Substitutions in a nanobody modelled against Buchnera CyaY

The binder covered a run of strands and their adjoining loops on CyaY, an iron-sulfur cluster assembly protein from Buchnera. This surface mixed aliphatic and aromatic side chains with polar groups. Every structure and effect described here was computed rather than measured.

Target sequence: MKKKLNTKKENNNFYILVNDLFLKIEDNLNLYENEIDIDYEIQDYVMTITFSNKTLIIINKQEPLQQIWLATMQNGYHFDYKNNQWICNRSNKNFWEIFENACSIQSNKDLIFCKK

Starting nanobody sequence: QVQLVESGGGSVQAGGSLRLSCAASGVIRGIFLAGWFRQAPGKQREFVAAIYEPLGKTYYADSVKGRFTITRDNAKNTMYLQMDSLKPEDTAVYYCNANIDTADGYLDLYWGQGTQVTVSS

A model of the two together, with the target as the first chain:
């Protein structure tokens, strides 16, 4: 029997952390609105980013696992929240390091995200 | 060892149809983001279609919307691209790719070898 990992209090904290992450992603993408042709949409905690070359980045929450999932044209990643950061469970890299790099590759422009 | 194996390419007259397949082999738990890209001679590789498996959402390039349909057979770990109303402009090498969830719980990106699609006017 698997032990339930989600409590009412833990679920509320997770939603706050995910919402904060999505707002920061939006803020960073909006700063580049006039420099690169990026479209994004958010629906039900799923963000889809479309680049001018029509490639995608997709970010969604996985509530049962308390994770953020990221799909890029380079790789897919699962992130756990620990030490006040979203950390990739495979590489131990921070979400922003991976996401910034993927966006830079897919936009063919060196992007630096300041609102982390 | 995971591999993507493409099939279904060939030659067809304009207005015809083809169905491409992209099968994942090896021990996998599933496919995360999977899609098709194409590259015509002397041009950059361009996005065609994708499916995000966890949510069942599909995405299409404007140039193929309404003519191409991406689907998936979870039992066979195979992705399909149904191409209807083909035009000479669709002539290209078509590549599949996928983020594949392996037994280790990691999502690595894999590419197929490419399959030629030729559409004659």
């Amino acid at each position: 029997m698997k032990k339930k990992l989600n409590t009412k209090k833990e679920n509320n904290n997770f939603y706050i952390l995910v919402n904060d992450l999505f707002l920061k992603i939006e803020d960073n993408l909006n700063l580049y609105e006039n420099e690169i042709d990026i479209d994004y949409e958010i629906q039900d905690y799923v963000m889809t980013i479309t680049f001018s070359n029509k490639t995608l980045i997709i970010i969604n929450k996985q509530e049962p696992l308390q994770q953020i999932w990221l799909a890029t044209m380079q790789n897919g990643y699962h992130f756990d929240y620990k030490n006040n950061q979203w950390i990739c469970n495979r590489s131990n890299k921070n979400f922003w390091e991976i996401f910034e790099n993927a966006c830079s590759i897919q936009s063919n422009k060196d992007l630096i995200f300041c609102k982390k | 060892q995971v591999q993507l194996v493409e099939s279904g390419g060939g030659s067809v007259q304009a207005g015809g149809s083809l169905r491409l397949s992209c099968a994942a082999s090896g021990v996998i738990r599933g496919i995360f983001l999977a899609g098709w890209f194409r590259q015509a001679p002397g041009k950059q590789r361009e996005f065609v279609a994708a499916i995000y498996e966890p949510l069942g959402k599909t995405y299409y390039a404007d140039s193929v919307k309404g003519r191409f349909t991406i689907t998936r057979d979870n039992a066979k770990n195979t992705m399909y691209l149904q191409m209807d109303s083909l035009k000479p402009e669709d002539t290209a090498v078509y590549y599949c790719n996928a983020n594949i969830d392996t037994a280790d719980g990691y999502l690595d990106l894999y590419w197929g070898q490419g399959t030629q699609v030729t559409v004659s006017s």

Residues were numbered sequentially along each chain, not by an antibody scheme. The binder's CDR1 and CDR2 loops lay over target strand residues including I58, N60, W69 and A71, while CDR3 reached target Q74 to H78 and R90. Framework residues met target K54 and M73. Each mutant was compared with the baseline, the best design up to that point.

The first mutant changed F to Y at position 32 in CDR1, where the phenyl ring had packed against target W69 and A71. The predicted verdict was that binding worsened. The mutant could not be placed reliably on the target, but the added hydroxyl may have been hard to accommodate in a largely nonpolar contact.

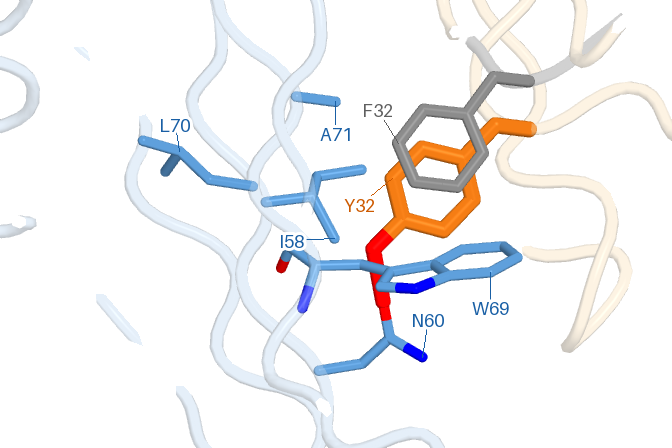
F to Y at binder position 32 near target W69 and A71, with the old side chain gray, the new one orange and target residues blue. Each close-up shows one of several predicted models, with close polar atoms joined by dashes; a bond that most other predictions lack is treated as absent in the text.

In CDR2, Y was changed to I at position 59. The tyrosine had hydrogen-bonded to target T48 and rested on T48, L56 and I58. With this substitution, the complex was predicted to be weaker, and its arrangement was uncertain. Isoleucine kept the hydrophobic character but presumably lacked the reach and hydrogen bond of tyrosine.

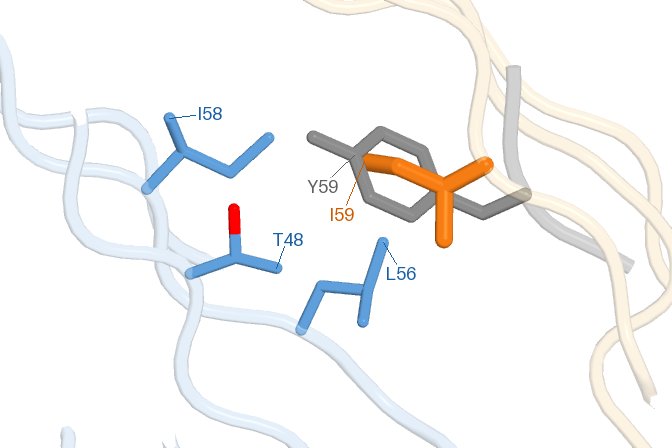
Y to I at binder position 59, with target T48, L56 and I58.

L to F at position 33 replaced a CDR1 side chain that lay against target I58 and A71. In the model, this seemed to hurt binding severely. No dependable bound structure emerged, although a rigid ring could plausibly have crowded a space suited to leucine.

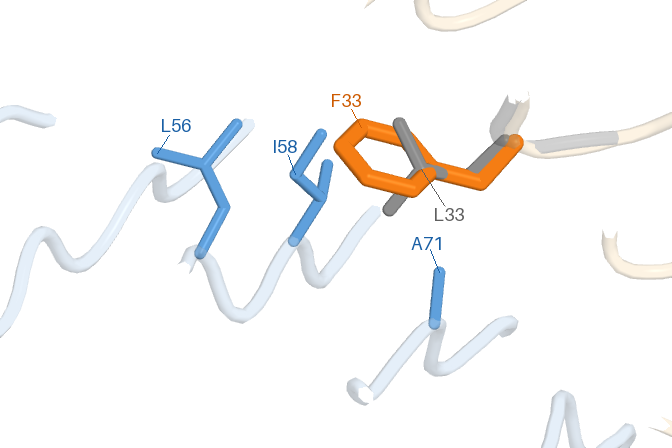
L to F at binder position 33, laid onto the baseline pose, with target L56, I58 and A71.

N to D at position 99 altered a CDR3 residue that only grazed target A71, T72, N75 and G76. This variant was dropped, as it was predicted to bind far worse. Its placement was unresolved. Since the two side chains are similar in size, the likely cause was a negative charge, with no hydrogen-bond donor, close to the target backbone.

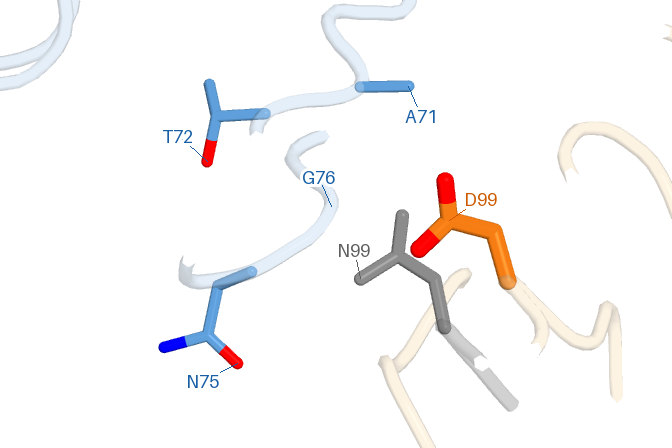
N to D at binder position 99, with target A71, T72, N75 and G76.

Y to H at position 59 exchanged the ring that covered target L56 and I58 and bonded to T48. The substitution yielded a looser predicted binder, without a trustworthy pose. Histidine is aromatic and can form hydrogen bonds, but it may have been too short and polar to serve both T48 and the nonpolar patch.

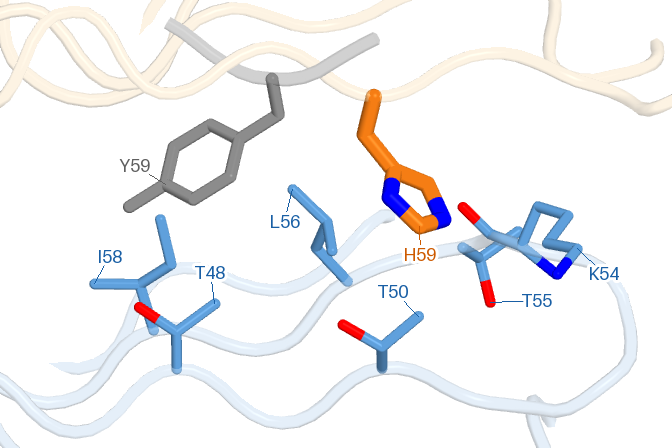
Y to H at binder position 59, with target T48, L56, I58 and their neighbors.

K to T at position 57 shortened a CDR2 side chain that made only slight contact with target Q43. Computed binding worsened, and the mutant's position on the target was left in doubt. So marginal a contact did not explain the result, though the lysine's charge may have mattered.

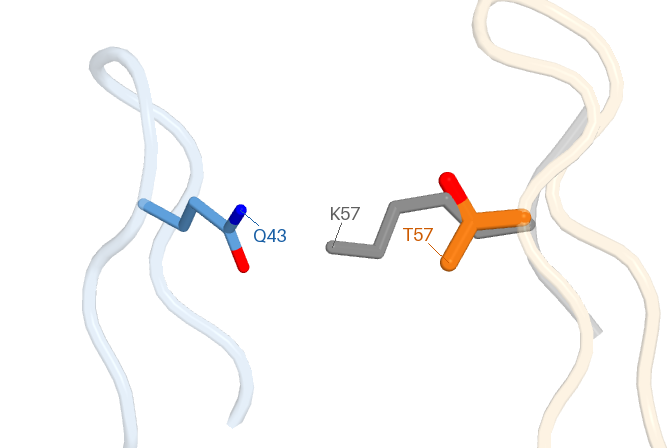
K to T at binder position 57, with target Q43.

F to K at position 32 put a flexible, charged chain in place of the ring on target W69 and A71. The complex was expected to be much weaker, and no convincing arrangement was found. Lysine probably lost the flat packing surface while bringing a charge that was costly to bury.

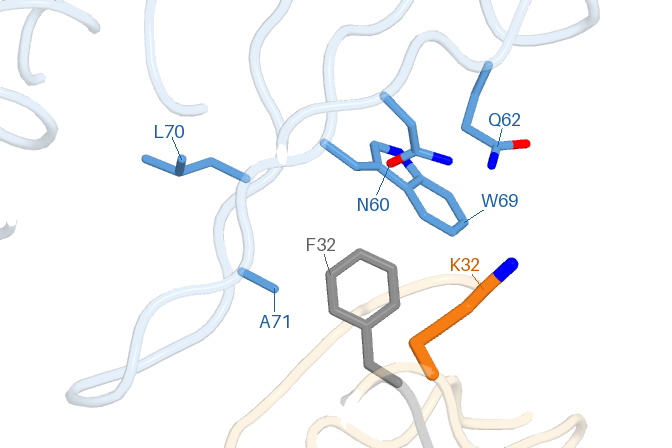
F to K at binder position 32, with target N60, Q62, W69 and A71.

F to W at position 32 enlarged the same ring beside target W69 and A71. This appeared to hurt predicted binding, and the pose was again uncertain. Both tryptophan and tyrosine had cost less than lysine, suggesting that the site favored an aromatic ring but had little room beyond phenylalanine.

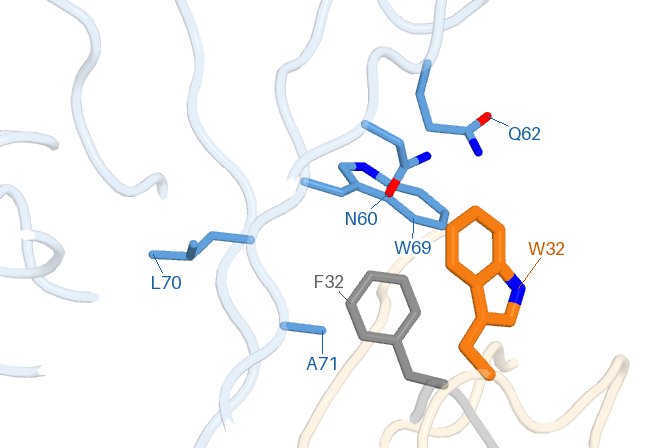
F to W at binder position 32, with target N60, Q62, W69 and A71.

Y to D at position 59 substituted a short acid for the tyrosine on target T48, L56 and I58. The variant was set aside as a poorer predicted binder, with no reliable geometry. Three chemically different replacements had now fallen short, implying that the site used both the long ring and its hydroxyl.

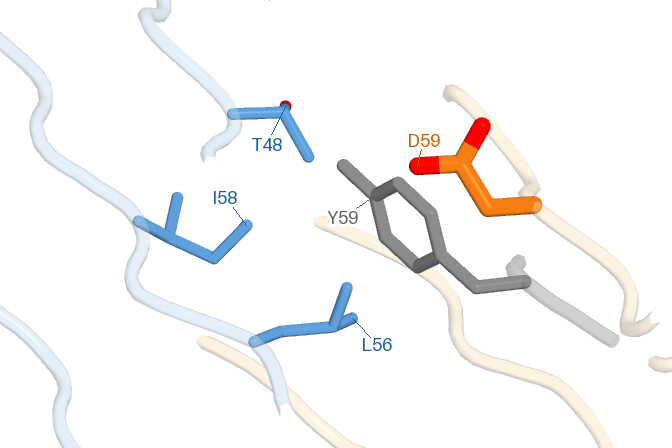
Y to D at binder position 59, with target T48, L56 and I58.

D to I at position 101 changed a CDR3 residue that had no consistent contact with the target. It gave a tighter binder in the prediction and became the baseline. Binder I101 packed against target W69, probably helping by covering the indole with a nonpolar group where there had been a charge. The gain came despite lost packing of binder L33 on target A71, binder Y52 on target N60 and binder L55 on target V46.

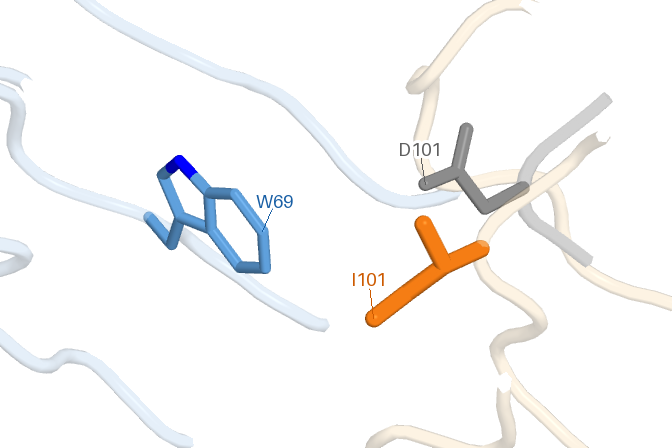
D to I at binder position 101, with target W69.

On the I101 baseline, Y was changed to W at position 106, a CDR3 residue that leaned on target R90. Predicted binding improved, and the substitution was carried forward. Binder W106 kept the contact with R90 and extended it to target N89. The broader ring likely covered more of this loop, and tryptophan is generally a good partner for arginine.

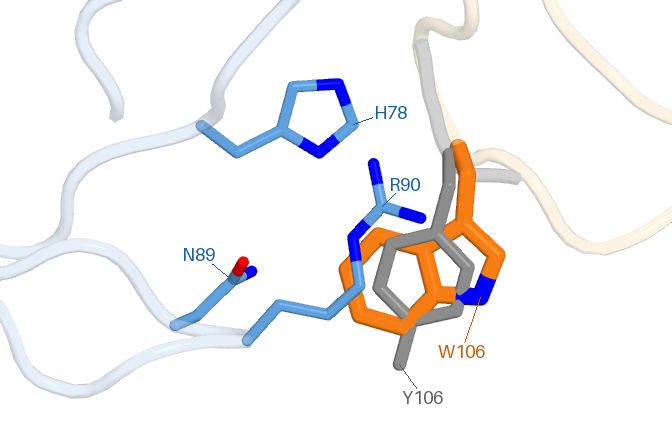
Y to W at binder position 106, with target H78, N89 and R90.

L to F at position 109 replaced a CDR3 leucine that packed along target M73, Q74 and N75 and formed a backbone hydrogen bond to N75. The modelled complex was weaker. Binder F109 touched the same residues but lost that bond. The backbone bond between binder L107 and target G76 also disappeared, as did the packing of binder W111 on target M73. New contacts formed, from binder L33, F47 and N99 to target A71, T55 and T72 respectively, but apparently did not compensate. The ring may have pushed CDR3 out of alignment with the target backbone.

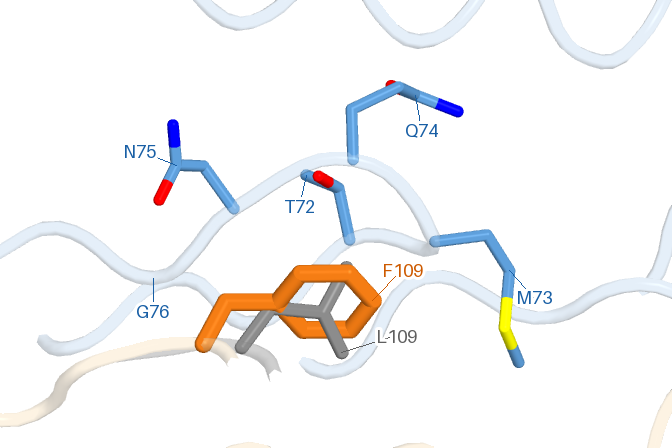
L to F at binder position 109, with target T72 to G76.

F to L at position 32 removed a ring that, in this baseline, contacted target I58, N60, W69 and A71. The computation suggested serious harm to binding. Binder L32 merely brushed target N60 and W69, and the backbone bond from binder L107 to target G76 was lost. Hydrophobicity alone seemed insufficient, with the ring's shape needed to fill this site.

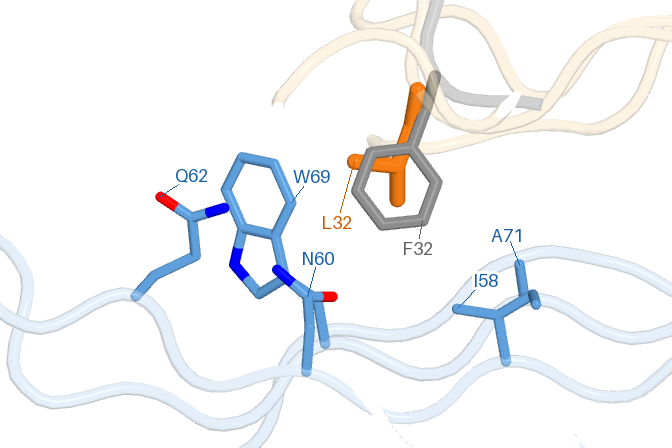
F to L at binder position 32, with target I58, N60, W69 and A71.

L to W at position 109 placed the largest side chain where leucine had lain along target M73 to N75. This variant was discarded, with far worse predicted binding and no credible bound arrangement. The larger penalty than with phenylalanine was consistent with increasing crowding at the target loop.

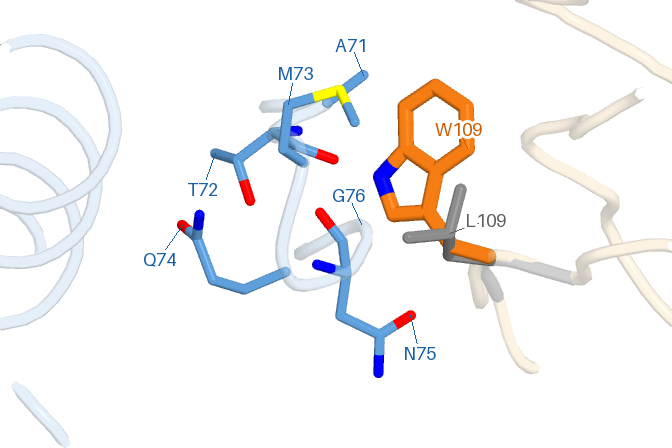
L to W at binder position 109, laid onto the baseline pose, with target A71 to G76.

N to H at position 99 altered a residue that by now packed against target A71. The substitution produced a much tighter predicted binder and joined I101 and W106 in the baseline. Binder H99 kept the A71 contact and hydrogen-bonded to the backbone of target T72 and N75. Its ring, with two nitrogens and usually no charge, could apparently bridge backbone groups that asparagine had not engaged in the baseline. This also fitted the earlier result with aspartate, which can only accept hydrogen bonds.

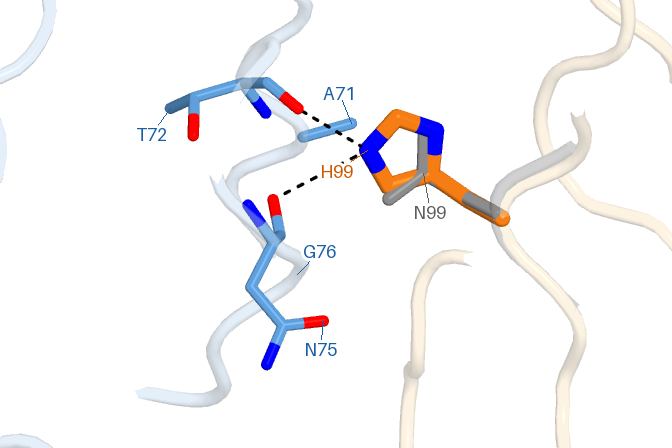
N to H at binder position 99, with target A71, T72, N75 and G76.

A to D at position 50 changed a small CDR2 residue that lightly touched target L56. By the prediction, binding worsened. Binder D50 packed against L56, but binder Y59 lost its hydrogen bond to target T48. The added contact set a carboxylate against a nonpolar side chain and may have displaced the nearby tyrosine.

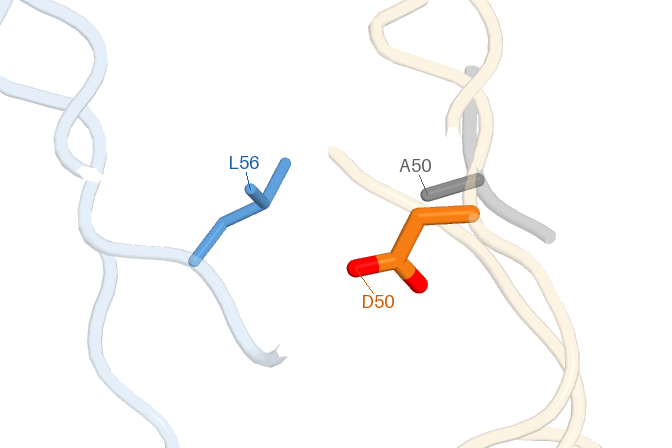
A to D at binder position 50, with target L56.

L to V at position 109 shortened the leucine that spanned target M73 to N75 and bonded through its backbone to N75. The resulting complex was computed to be weaker. Binder V109 retained only its packing on N75, while binder F37 lost contact with target T55 and binder L107 with target W69. Valine was probably too short, just as the aromatic replacements had seemed too bulky.

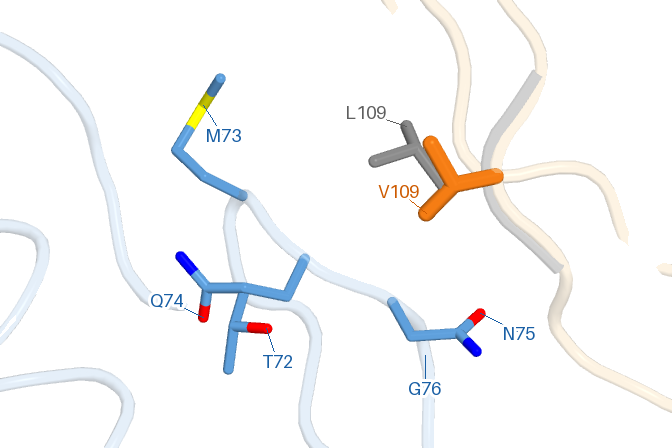
L to V at binder position 109, with target T72 to G76.

The best design carried D to I at position 101, Y to W at position 106 and N to H at position 99, all in CDR3. It was predicted to bind far better than the starting nanobody, and its interface was modelled with confidence.

Final sequence: QVQLVESGGGSVQAGGSLRLSCAASGVIRGIFLAGWFRQAPGKQREFVAAIYEPLGKTYYADSVKGRFTITRDNAKNTMYLQMDSLKPEDTAVYYCNAHIITADGWLDLYWGQGTQVTVSS

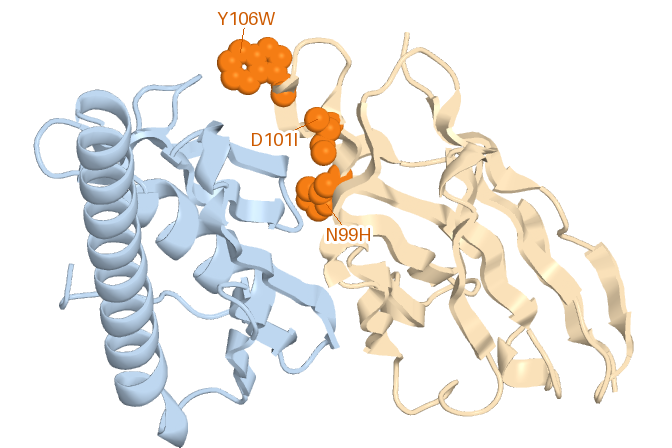
The final complex, with the target pale blue, the binder pale orange and the side chains that differ from the start as orange spheres.

On the target's strands, the predictions favored closely fitted packing: phenylalanine at binder position 32 against target I58, N60, W69 and A71, leucine at 33 on I58, and isoleucine at 101 on W69. They favored tyrosine at binder position 59 to cover target L56 and bond to T48. Lysine was preferred to threonine at 57, and in the final model it formed a salt bridge with target E41.

Around the target's loops, the predictions favored histidine at binder position 99 for the backbone of target T72 and N75, a broad aromatic ring at 106 for N89 and R90, and leucine at 109 along M73 to N75. The backbone bonds from binder L107 to target G76 and from binder L109 to target N75 appeared worth preserving. Binder D108 paired with target R90, and binder Y52 bonded to target N60, although neither was varied. The models argued against acids at binder positions 50, 59 and 99, aromatic bulk at 33 or 109, shortening at 109, and every tested departure from phenylalanine at 32 or tyrosine at 59.